Side Chains for a Minibinder Against an IS200-like Transposase Domain

How can a helical binder hold a surface made mostly of loops, where greasy side chains lie among charged ones and exposed backbone? That is the chemical problem posed by this site on a transposase IS200-like domain-containing protein from unclassified Gemmatimonadota.

Target sequence: MPAHRIYIHLTWSTLARRPMIDVPTRAFLDEFFRRIAIQERVTIMALGFLRTHVHLLVRTAPRYDLPRLVQLLKGGSSYAASRQPANVLGLRWNREYSATSVSPRLLREPVTYIQSQSSRHPSEAIPP

Starting minibinder, 89 residues: SKEEEDLVELYGDFGKRLNKAIKAGDKDKVQRIMKVATKQLKRLMKDDPKKDAALMKRVLRRLKKKGMPEKVIKMLDKAVDRVLKELLQ

Predicted complex (target, then binder):
């Protein structure tokens, strides 16, 4: 019996594309997004960060409310990251996001693309 | 413009955080906020410092009209001026 093979590549940016994702913020967001994914029964296939952008590839059920996931990830992380002691200016996201379907047979390319964001965009890579 | 609107929203949030730290007397937090805000201004203004300084001045004027405290506006305005001077050297 076929399982649900629905894969969505989600991308969004910081407000005004300001470099708001540093090393501690990336660590916080990685943990936060993985916790939300477990809660929502959504599988993270790949997750990548630049100082201004997030790339996330997920597997979802056919009837899953994708806007709900985005609200929980973006709204929840903006609130929670802003409460971290090291994050004195907070974290704000652009309102828009991109969602694109991905073929199950072609998952290797998008996974590799997401995992290699720093090497593909060295000027936007999060500095150590 | 969308860029200007986004910056008004963002620096509105920055200004509220700065004001809260000032009112709390938390001098260390004020200093940390201003250090991070200055770093972000350098990134914003890097490609066209004079044009982007003018943009930030418009953003600060709009925030002042929206009720942002004068002390906060002056601090951010001084930061824009310092970054502009640094980038034009």
């Amino acid at each position: 019996m076929p399982a649900h093979r629905i894969y969505i590549h989600l991308t969004w940016s910081t407000l005004a594309r300001r470099p708001m994702i540093d090393v501690p913020t990336r660590a916080f967001l990685d943990e936060f997004f993985r916790r939300i994914a477990i809660q929502e029964r959504v599988t993270i296939m790949a997750l990548g960060f630049l100082r201004t952008h997030v790339h996330l590839l997920v597997r979802t059920a056919p009837r899953y409310d994708l806007p709900r996931l985005v609200q929980l990830l973006k709204g929840g992380s903006s609130y929670a990251a802003s409460r971290q002691p090291a994050n004195v200016l907070g974290l704000r996201w652009n309102r828009e996001y991109s969602a694109t379907s991905v073929s199950p047979r072609l998952l290797r390319e998008p996974v590799t693309y997401i995992q290699s964001q720093s090497s593909r965009h060295p000027s936007e890579a999060i500095p150590p | 413009s969308k860029e200007e609107e986004d910056l008004v929203e963002l620096y509105g949030d920055f200004g509220k955080r700065l004001n809260k730290a000032i009112k709390a007397g938390d001098k260390d937090k004020v200093q940390r906020i201003m250090k991070v805000a200055t770093k972000q201004l350098k990134r914003l203004m890097k490609d066209d410092p004079k044009k982007d300084a003018a943009l930030m001045k418009r953003v600060l004027r709009r925030l002042k009209k929206k009720g942002m405290p004068e002390k906060v506006i002056k601090m951010l305005d001084k930061a824009v001026d310092r970054v502009l001077k640094e980038l034009l050297q």

All structures here are computed, and every effect on binding is predicted from them rather than measured. Each candidate carries one or two swaps in the binder and is compared with the reference, the best design so far, which is initially the starting sequence.

Problem. Gln40, on binder helix 2, lightly brushes the target's Arg18, Pro19, Met20 and Leu89. What does Q40T do?

Solution. The candidate is expected to be a much weaker binder, and it has no reliable bound structure. Threonine is shorter and branches near the backbone, so it may fit this spot poorly.

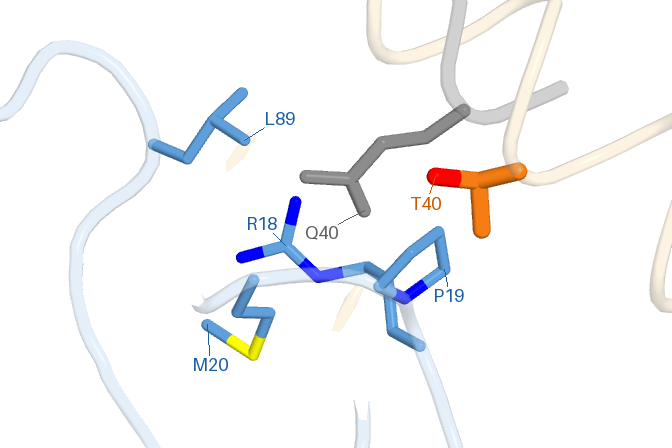
Q40T, with the old side chain in gray, the new one in orange and target Arg18, Pro19, Met20 and Leu89 in blue. Each close-up shows one of several predicted models, with close polar atoms joined by dashes; a bond that most other predictions lack is treated as absent in the text.

Problem. Binder Leu44, a turn further along, rests against target Arg18. How does L44E fare?

Solution. A weaker binder is expected. Glutamate could in principle pair with arginine, but no dependable pose emerges. Nonpolar contact with the arginine's carbon chain may be worth more here.

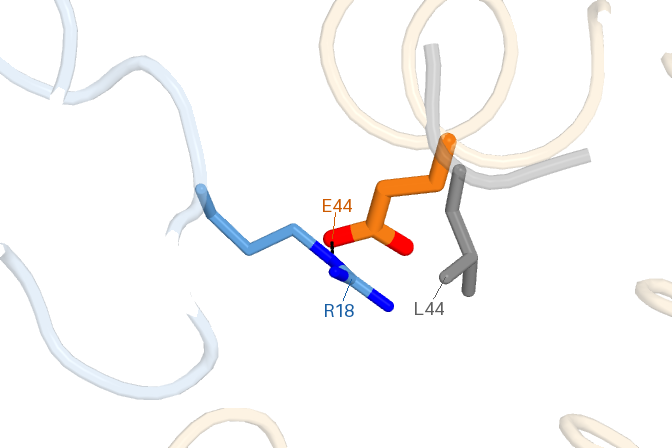
L44E beside target Arg18.

Problem. Q40N keeps the amide that grazes the target's Arg18, Pro19, Met20 and Leu89, on a chain one carbon shorter. What follows?

Solution. This is expected to be a far weaker binder, with an uncertain placement. The amide alone seems insufficient without glutamine's reach.

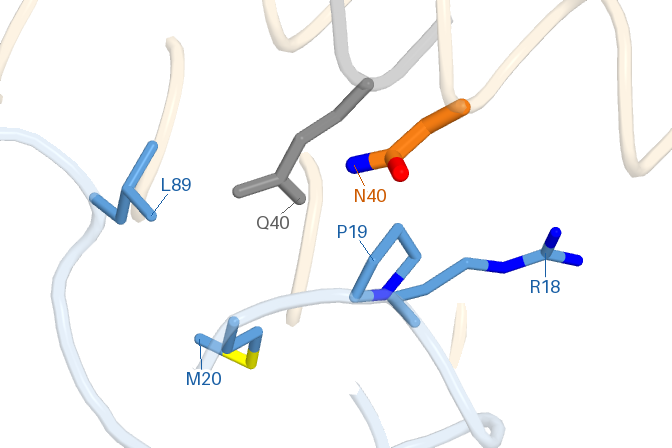
Q40N near target Arg18, Pro19, Met20 and Leu89.

Problem. Asp6, on binder helix 1, lies against target Leu15 and Ala16. What happens with D6M?

Solution. Expect a much weaker binder, for which no clear pose is found. Despite its nonpolar neighbours, the position may need a short or acidic side chain.

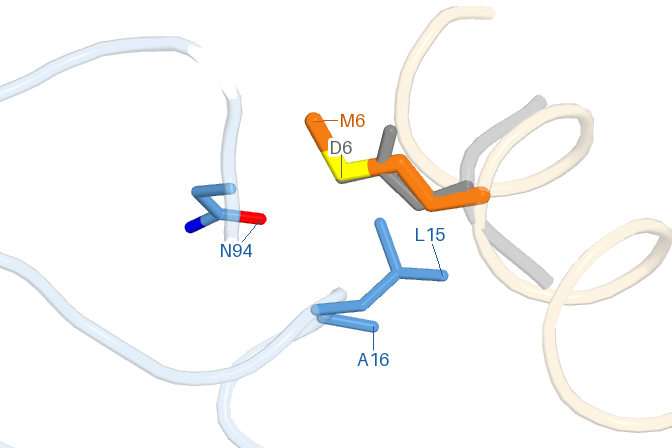
D6M with target Leu15, Ala16 and Asn94.

Problem. On binder helix 2, Val36 touches target Leu89, while Arg43 meets target Pro19 and sits near the like charge of target Arg51. What do V36W and R43W do together?

Solution. The pair is expected to make a weaker binder, and its position is unresolved. Two bulky rings may crowd the interface, though neither can be blamed alone.

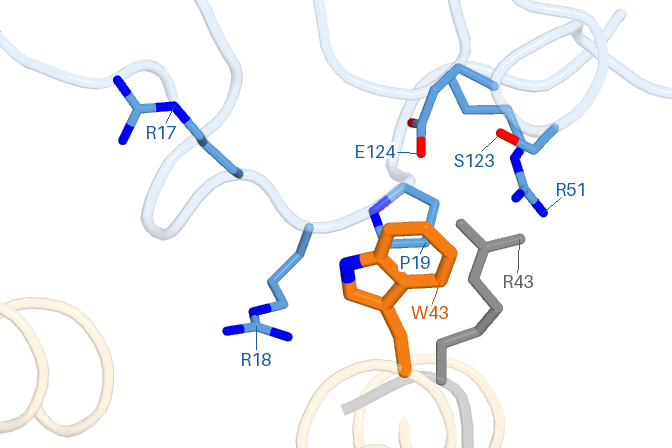
R43W with target residues including Arg18, Pro19 and Arg51.

Problem. Phe14, on binder helix 1, contacts target Met20 and Leu89. How does F14V compare?

Solution. It is expected to be about as strong a binder, and the reference stays. Valine keeps only the Leu89 contact. Target Arg92 gains a salt bridge to binder Asp13 and loses contact with binder Leu10. A smaller nonpolar group may suffice, or these changes may cancel.

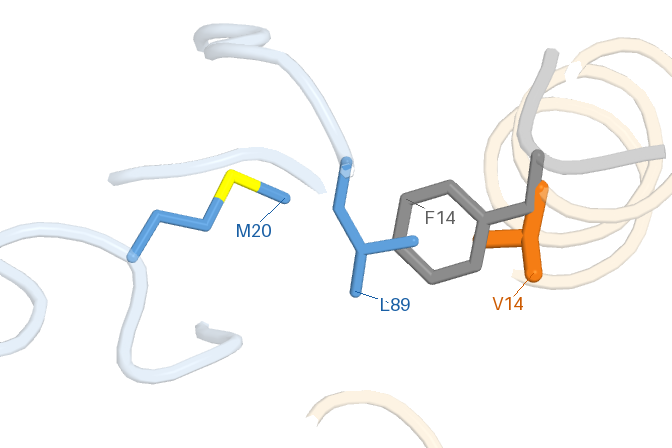
F14V beside target Met20 and Leu89.

Problem. Arg17, on binder helix 1, lies against target Leu89 and hydrogen bonds to its backbone and to target Ser82. Ala79, on binder helix 4, has no lasting target contact. What comes of R17K with A79V?

Solution. A far weaker binder is expected, with no trustworthy pose. Lysine may fail to reproduce arginine's spread of hydrogen bonds, but an effect of A79V on the fold cannot be excluded.

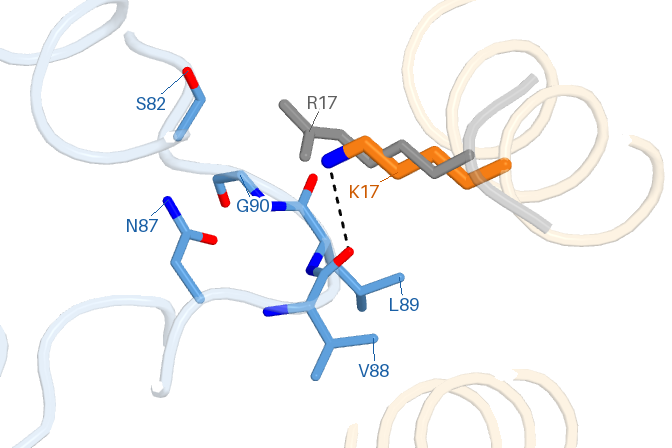
R17K with target Ser82, Asn87, Val88, Leu89 and Gly90.

Problem. L44D puts aspartate where the binder's leucine meets target Arg18. What is the effect?

Solution. The candidate is expected to be a much weaker binder and cannot be placed reliably. Aspartate offers less nonpolar surface than glutamate and suits helices less, which may explain its larger cost.

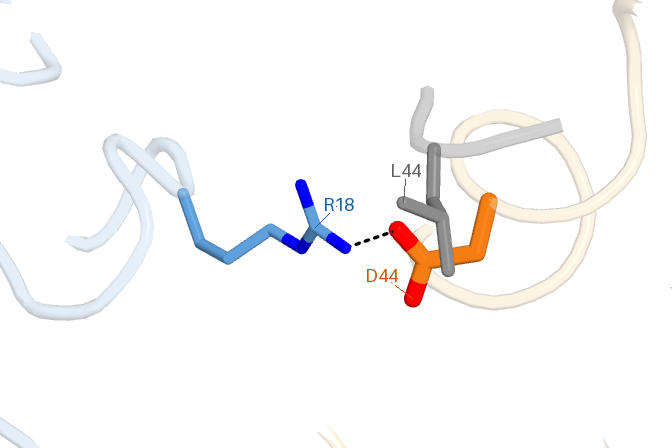
L44D beside target Arg18.

Problem. Glu9, on binder helix 1, touches target Leu15 and forms a salt bridge with target Arg92. What if E9Q is combined with L44E, at the contact with target Arg18?

Solution. Together they are expected to give a far weaker binder, without a settled pose. Since L44E alone costs less, E9Q appears to add harm, plausibly by removing the salt bridge.

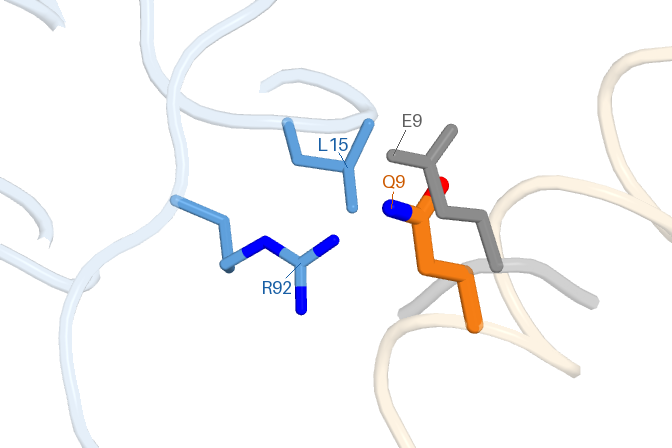
E9Q with target Leu15 and Arg92.

Problem. F14Q replaces the binder's ring against target Met20 and Leu89 with an amide. How does it do?

Solution. It is expected to be a much weaker binder, and its contacts are uncertain. Given that valine is tolerated, polarity is a likelier cause than loss of the ring.

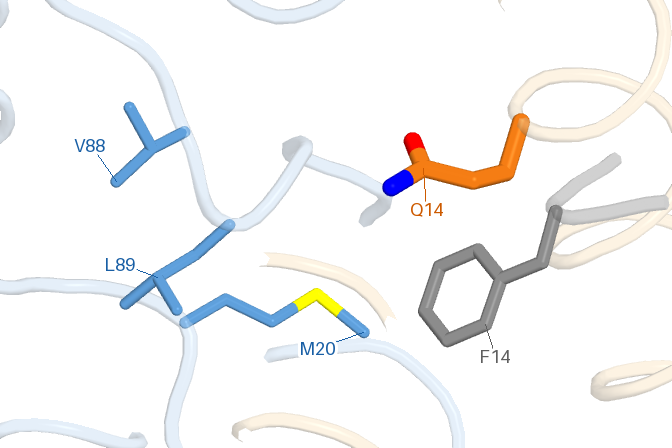
F14Q near target Met20, Val88 and Leu89.

Problem. Lys2, at the start of binder helix 1, forms a salt bridge with target Glu96. What does K2H bring?

Solution. The expectation is a far weaker binder, lacking a reliable pose. Histidine is shorter and mostly uncharged at neutral pH, so it probably cannot maintain the pairing.

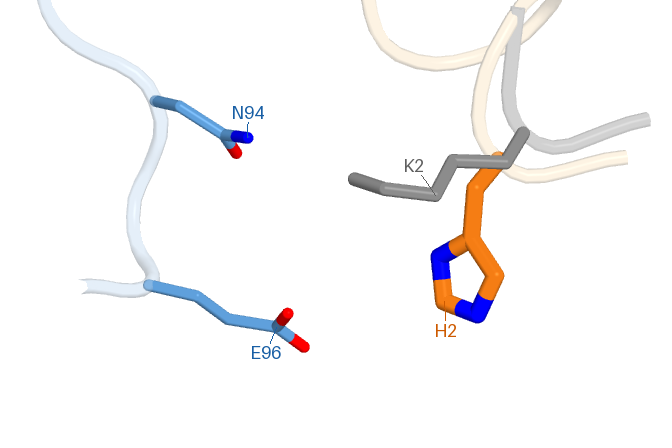
K2H with target Asn94 and Glu96.

Problem. Q40R puts a longer, charged side chain where the binder skims target Arg18, Pro19, Met20 and Leu89. What results?

Solution. This swap is expected to yield a much weaker binder, with no convincing placement. Arginine may be too large for the space, or be repelled by target Arg18.

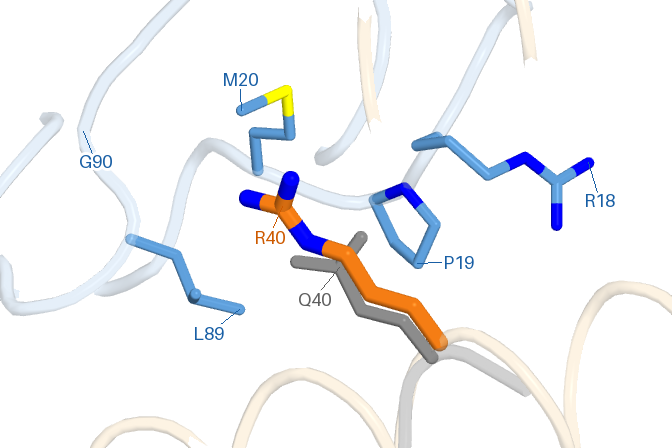
Q40R laid onto the earlier design's pose, with target Arg18, Pro19, Met20, Leu89 and Gly90.

Problem. Ala37, on binder helix 2, only just reaches target Leu89. What does A37I do?

Solution. The candidate is expected to be a stronger binder and becomes the reference. Isoleucine now sits against Leu89, probably filling space that alanine leaves open and burying more of the target's leucine.

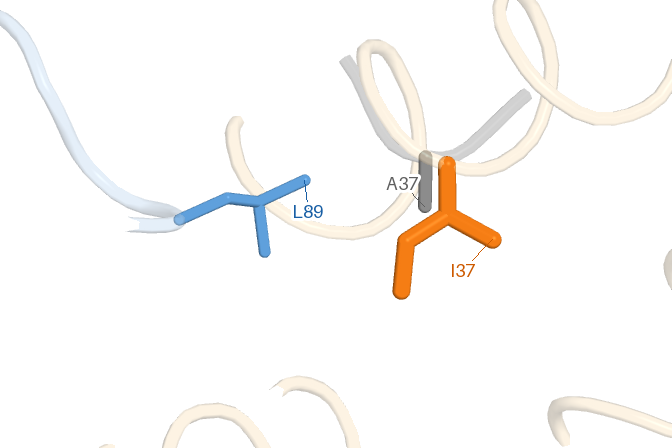
A37I beside target Leu89.

Problem. In this reference, binder Phe14 touches target Met20 and Leu89, and Ile33 on binder helix 2 touches target Val88 and Leu89. How do F14H and I33L fare together?

Solution. A weaker binder is expected. The leucine keeps both partners, but the histidine loses Met20. Target Arg92 gains a salt bridge to binder Asp13 while losing its packing with binder Glu9 and Leu10. Histidine's polarity is a plausible cause, although the two swaps are not separated.

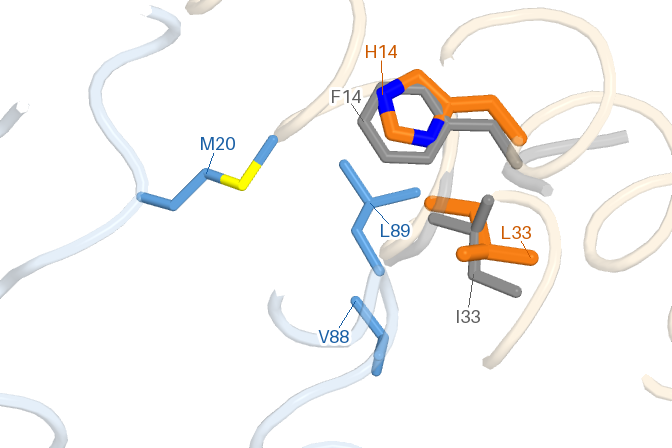
I33L and F14H with target Met20, Val88 and Leu89.

Problem. Binder Arg17 still lies along target Leu89 and hydrogen bonds to its backbone. What follows from R17Y?

Solution. It is expected to be a far weaker binder. Tyrosine touches target Leu89 and Gly90 but lacks the hydrogen bond. Binder Asp13 gains a salt bridge to target Arg92, yet binder Leu10, Phe14 and Ile37 lose contact with target Arg92, Met20 and Leu89, respectively. Arginine may hold the loop where those side chains can reach it.

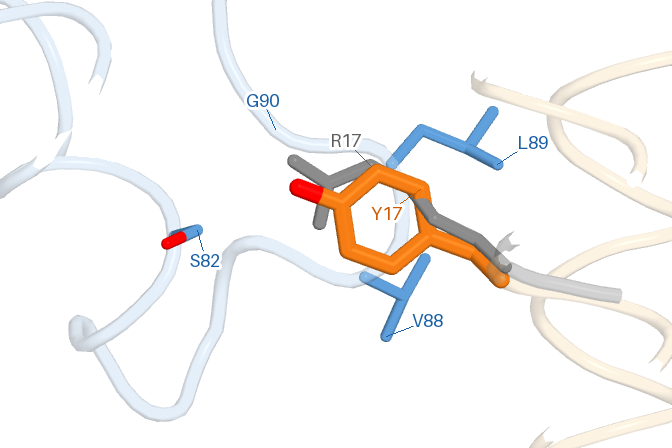
R17Y with target Ser82, Val88, Leu89 and Gly90.

Problem. In the reference, binder Lys2 pairs with target Glu96 and hydrogen bonds to target Asn94, while Leu7 on the same binder helix touches target Ala16. What do K2R and L7F do?

Solution. They are expected to make a stronger binder, and both join A37I in the reference. The arginine keeps the Glu96 salt bridge without the Asn94 bond, and the phenylalanine reaches target Arg18 as well as Ala16. The ring's broader contact may help, but the gain belongs to the pair.

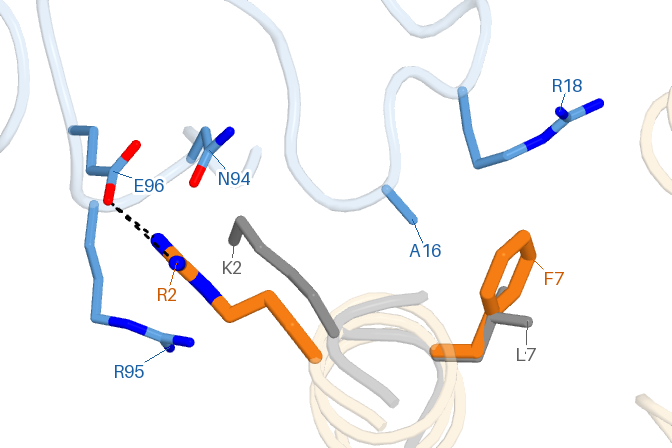
K2R and L7F with target Ala16, Arg18, Asn94, Arg95 and Glu96.

Problem. Binder Phe7 now rests on target Ala16 and Arg18. How does F7D compare?

Solution. Expect a much weaker binder. Aspartate forms a salt bridge with Arg18, but the ring's packing disappears, as does a backbone hydrogen bond between binder Gln40 and target Arg18. The charge pair apparently cannot repay those losses.

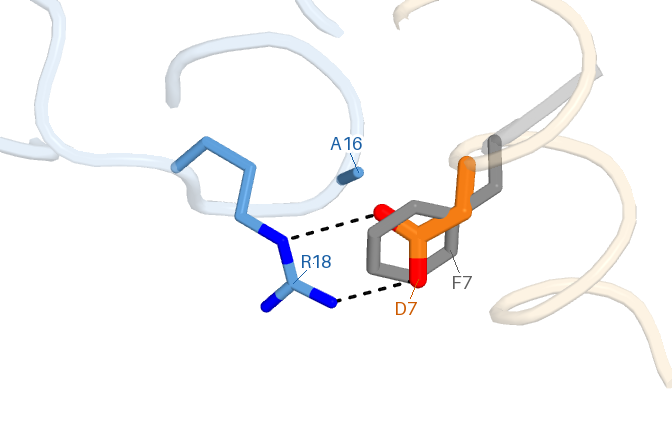
F7D beside target Ala16 and Arg18.

Problem. D6N keeps the shape of the binder's aspartate against target Leu15 and Ala16 but removes its charge. What happens?

Solution. The candidate is expected to be a weaker binder. Asparagine touches the same residues, although the backbone hydrogen bond between binder Gln40 and target Arg18 is lost. The charge may matter, but the local contacts do not explain why.

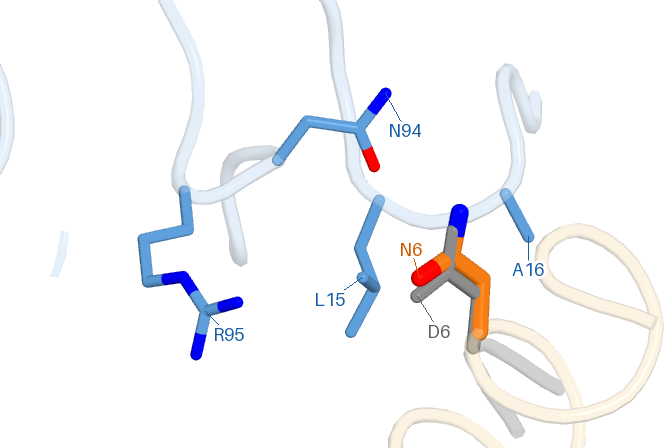
D6N with target Leu15, Ala16, Asn94 and Arg95.

Problem. Binder Arg43 now lies against target Arg51, another positive residue. What does R43D do?

Solution. It is expected to give a stronger binder, which becomes the reference. Aspartate forms salt bridges with target Arg18 and Arg51 and touches target Pro19, whose backbone gains a hydrogen bond from binder Gln40. Turning repulsion into attraction is the likely reason, even though binder Lys46 now comes near target Arg51.

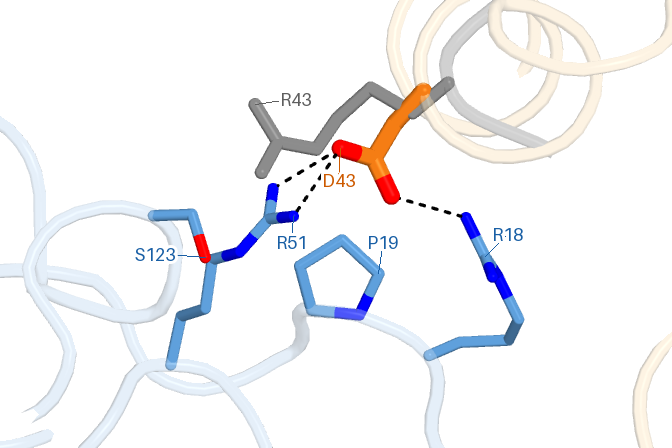
R43D with target Arg18, Pro19, Arg51 and Ser123.

The best design overall carries K2R, L7F, A37I and R43D. It is expected to be a far stronger binder than the start, and its interface is predicted with confidence.

Final sequence: SREEEDFVELYGDFGKRLNKAIKAGDKDKVQRIMKVITKQLKDLMKDDPKKDAALMKRVLRRLKKKGMPEKVIKMLDKAVDRVLKELLQ

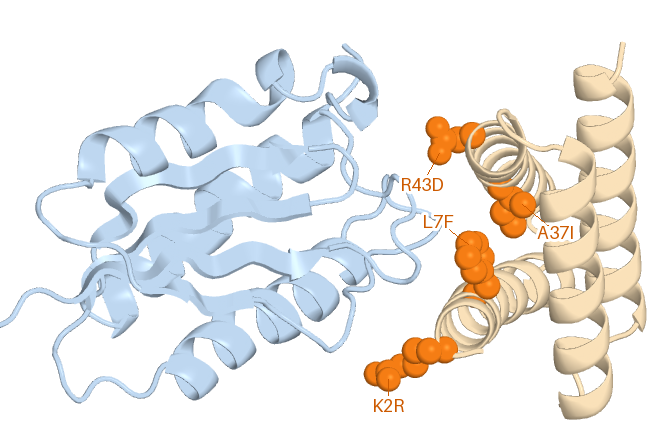
The whole final complex, with the target in pale blue, the binder in pale orange and side chains that differ from the start as orange spheres.

The predictions favor a nonpolar cradle around the target's Val88 and Leu89, built from binder Phe14, Ile33, Val36 and Ile37, with binder Arg17 hydrogen bonding to that loop's backbone. Valine is tolerated at binder position 14. Along the target stretch from Leu15 to Met20, the favored design packs with binder Phe7, Leu10 and Leu44 and keeps aspartate at position 6 and glutamine at 40. Its charges complement the target's: binder Arg2 faces target Glu96, binder Glu9 faces target Arg92 and Arg95, and binder Asp43 faces target Arg18 and Arg51.

In the binder, the predictions argue against polar replacements at 14, histidine at 2, tyrosine at 17, paired tryptophans at 36 and 43, and shorter or positive side chains at 40. They also make the value of an acid depend on what it displaces. Near the target's arginines, an acid is favored where it replaces a like charge, as at 43, and disfavored where it removes nonpolar packing, as at 7 and 44.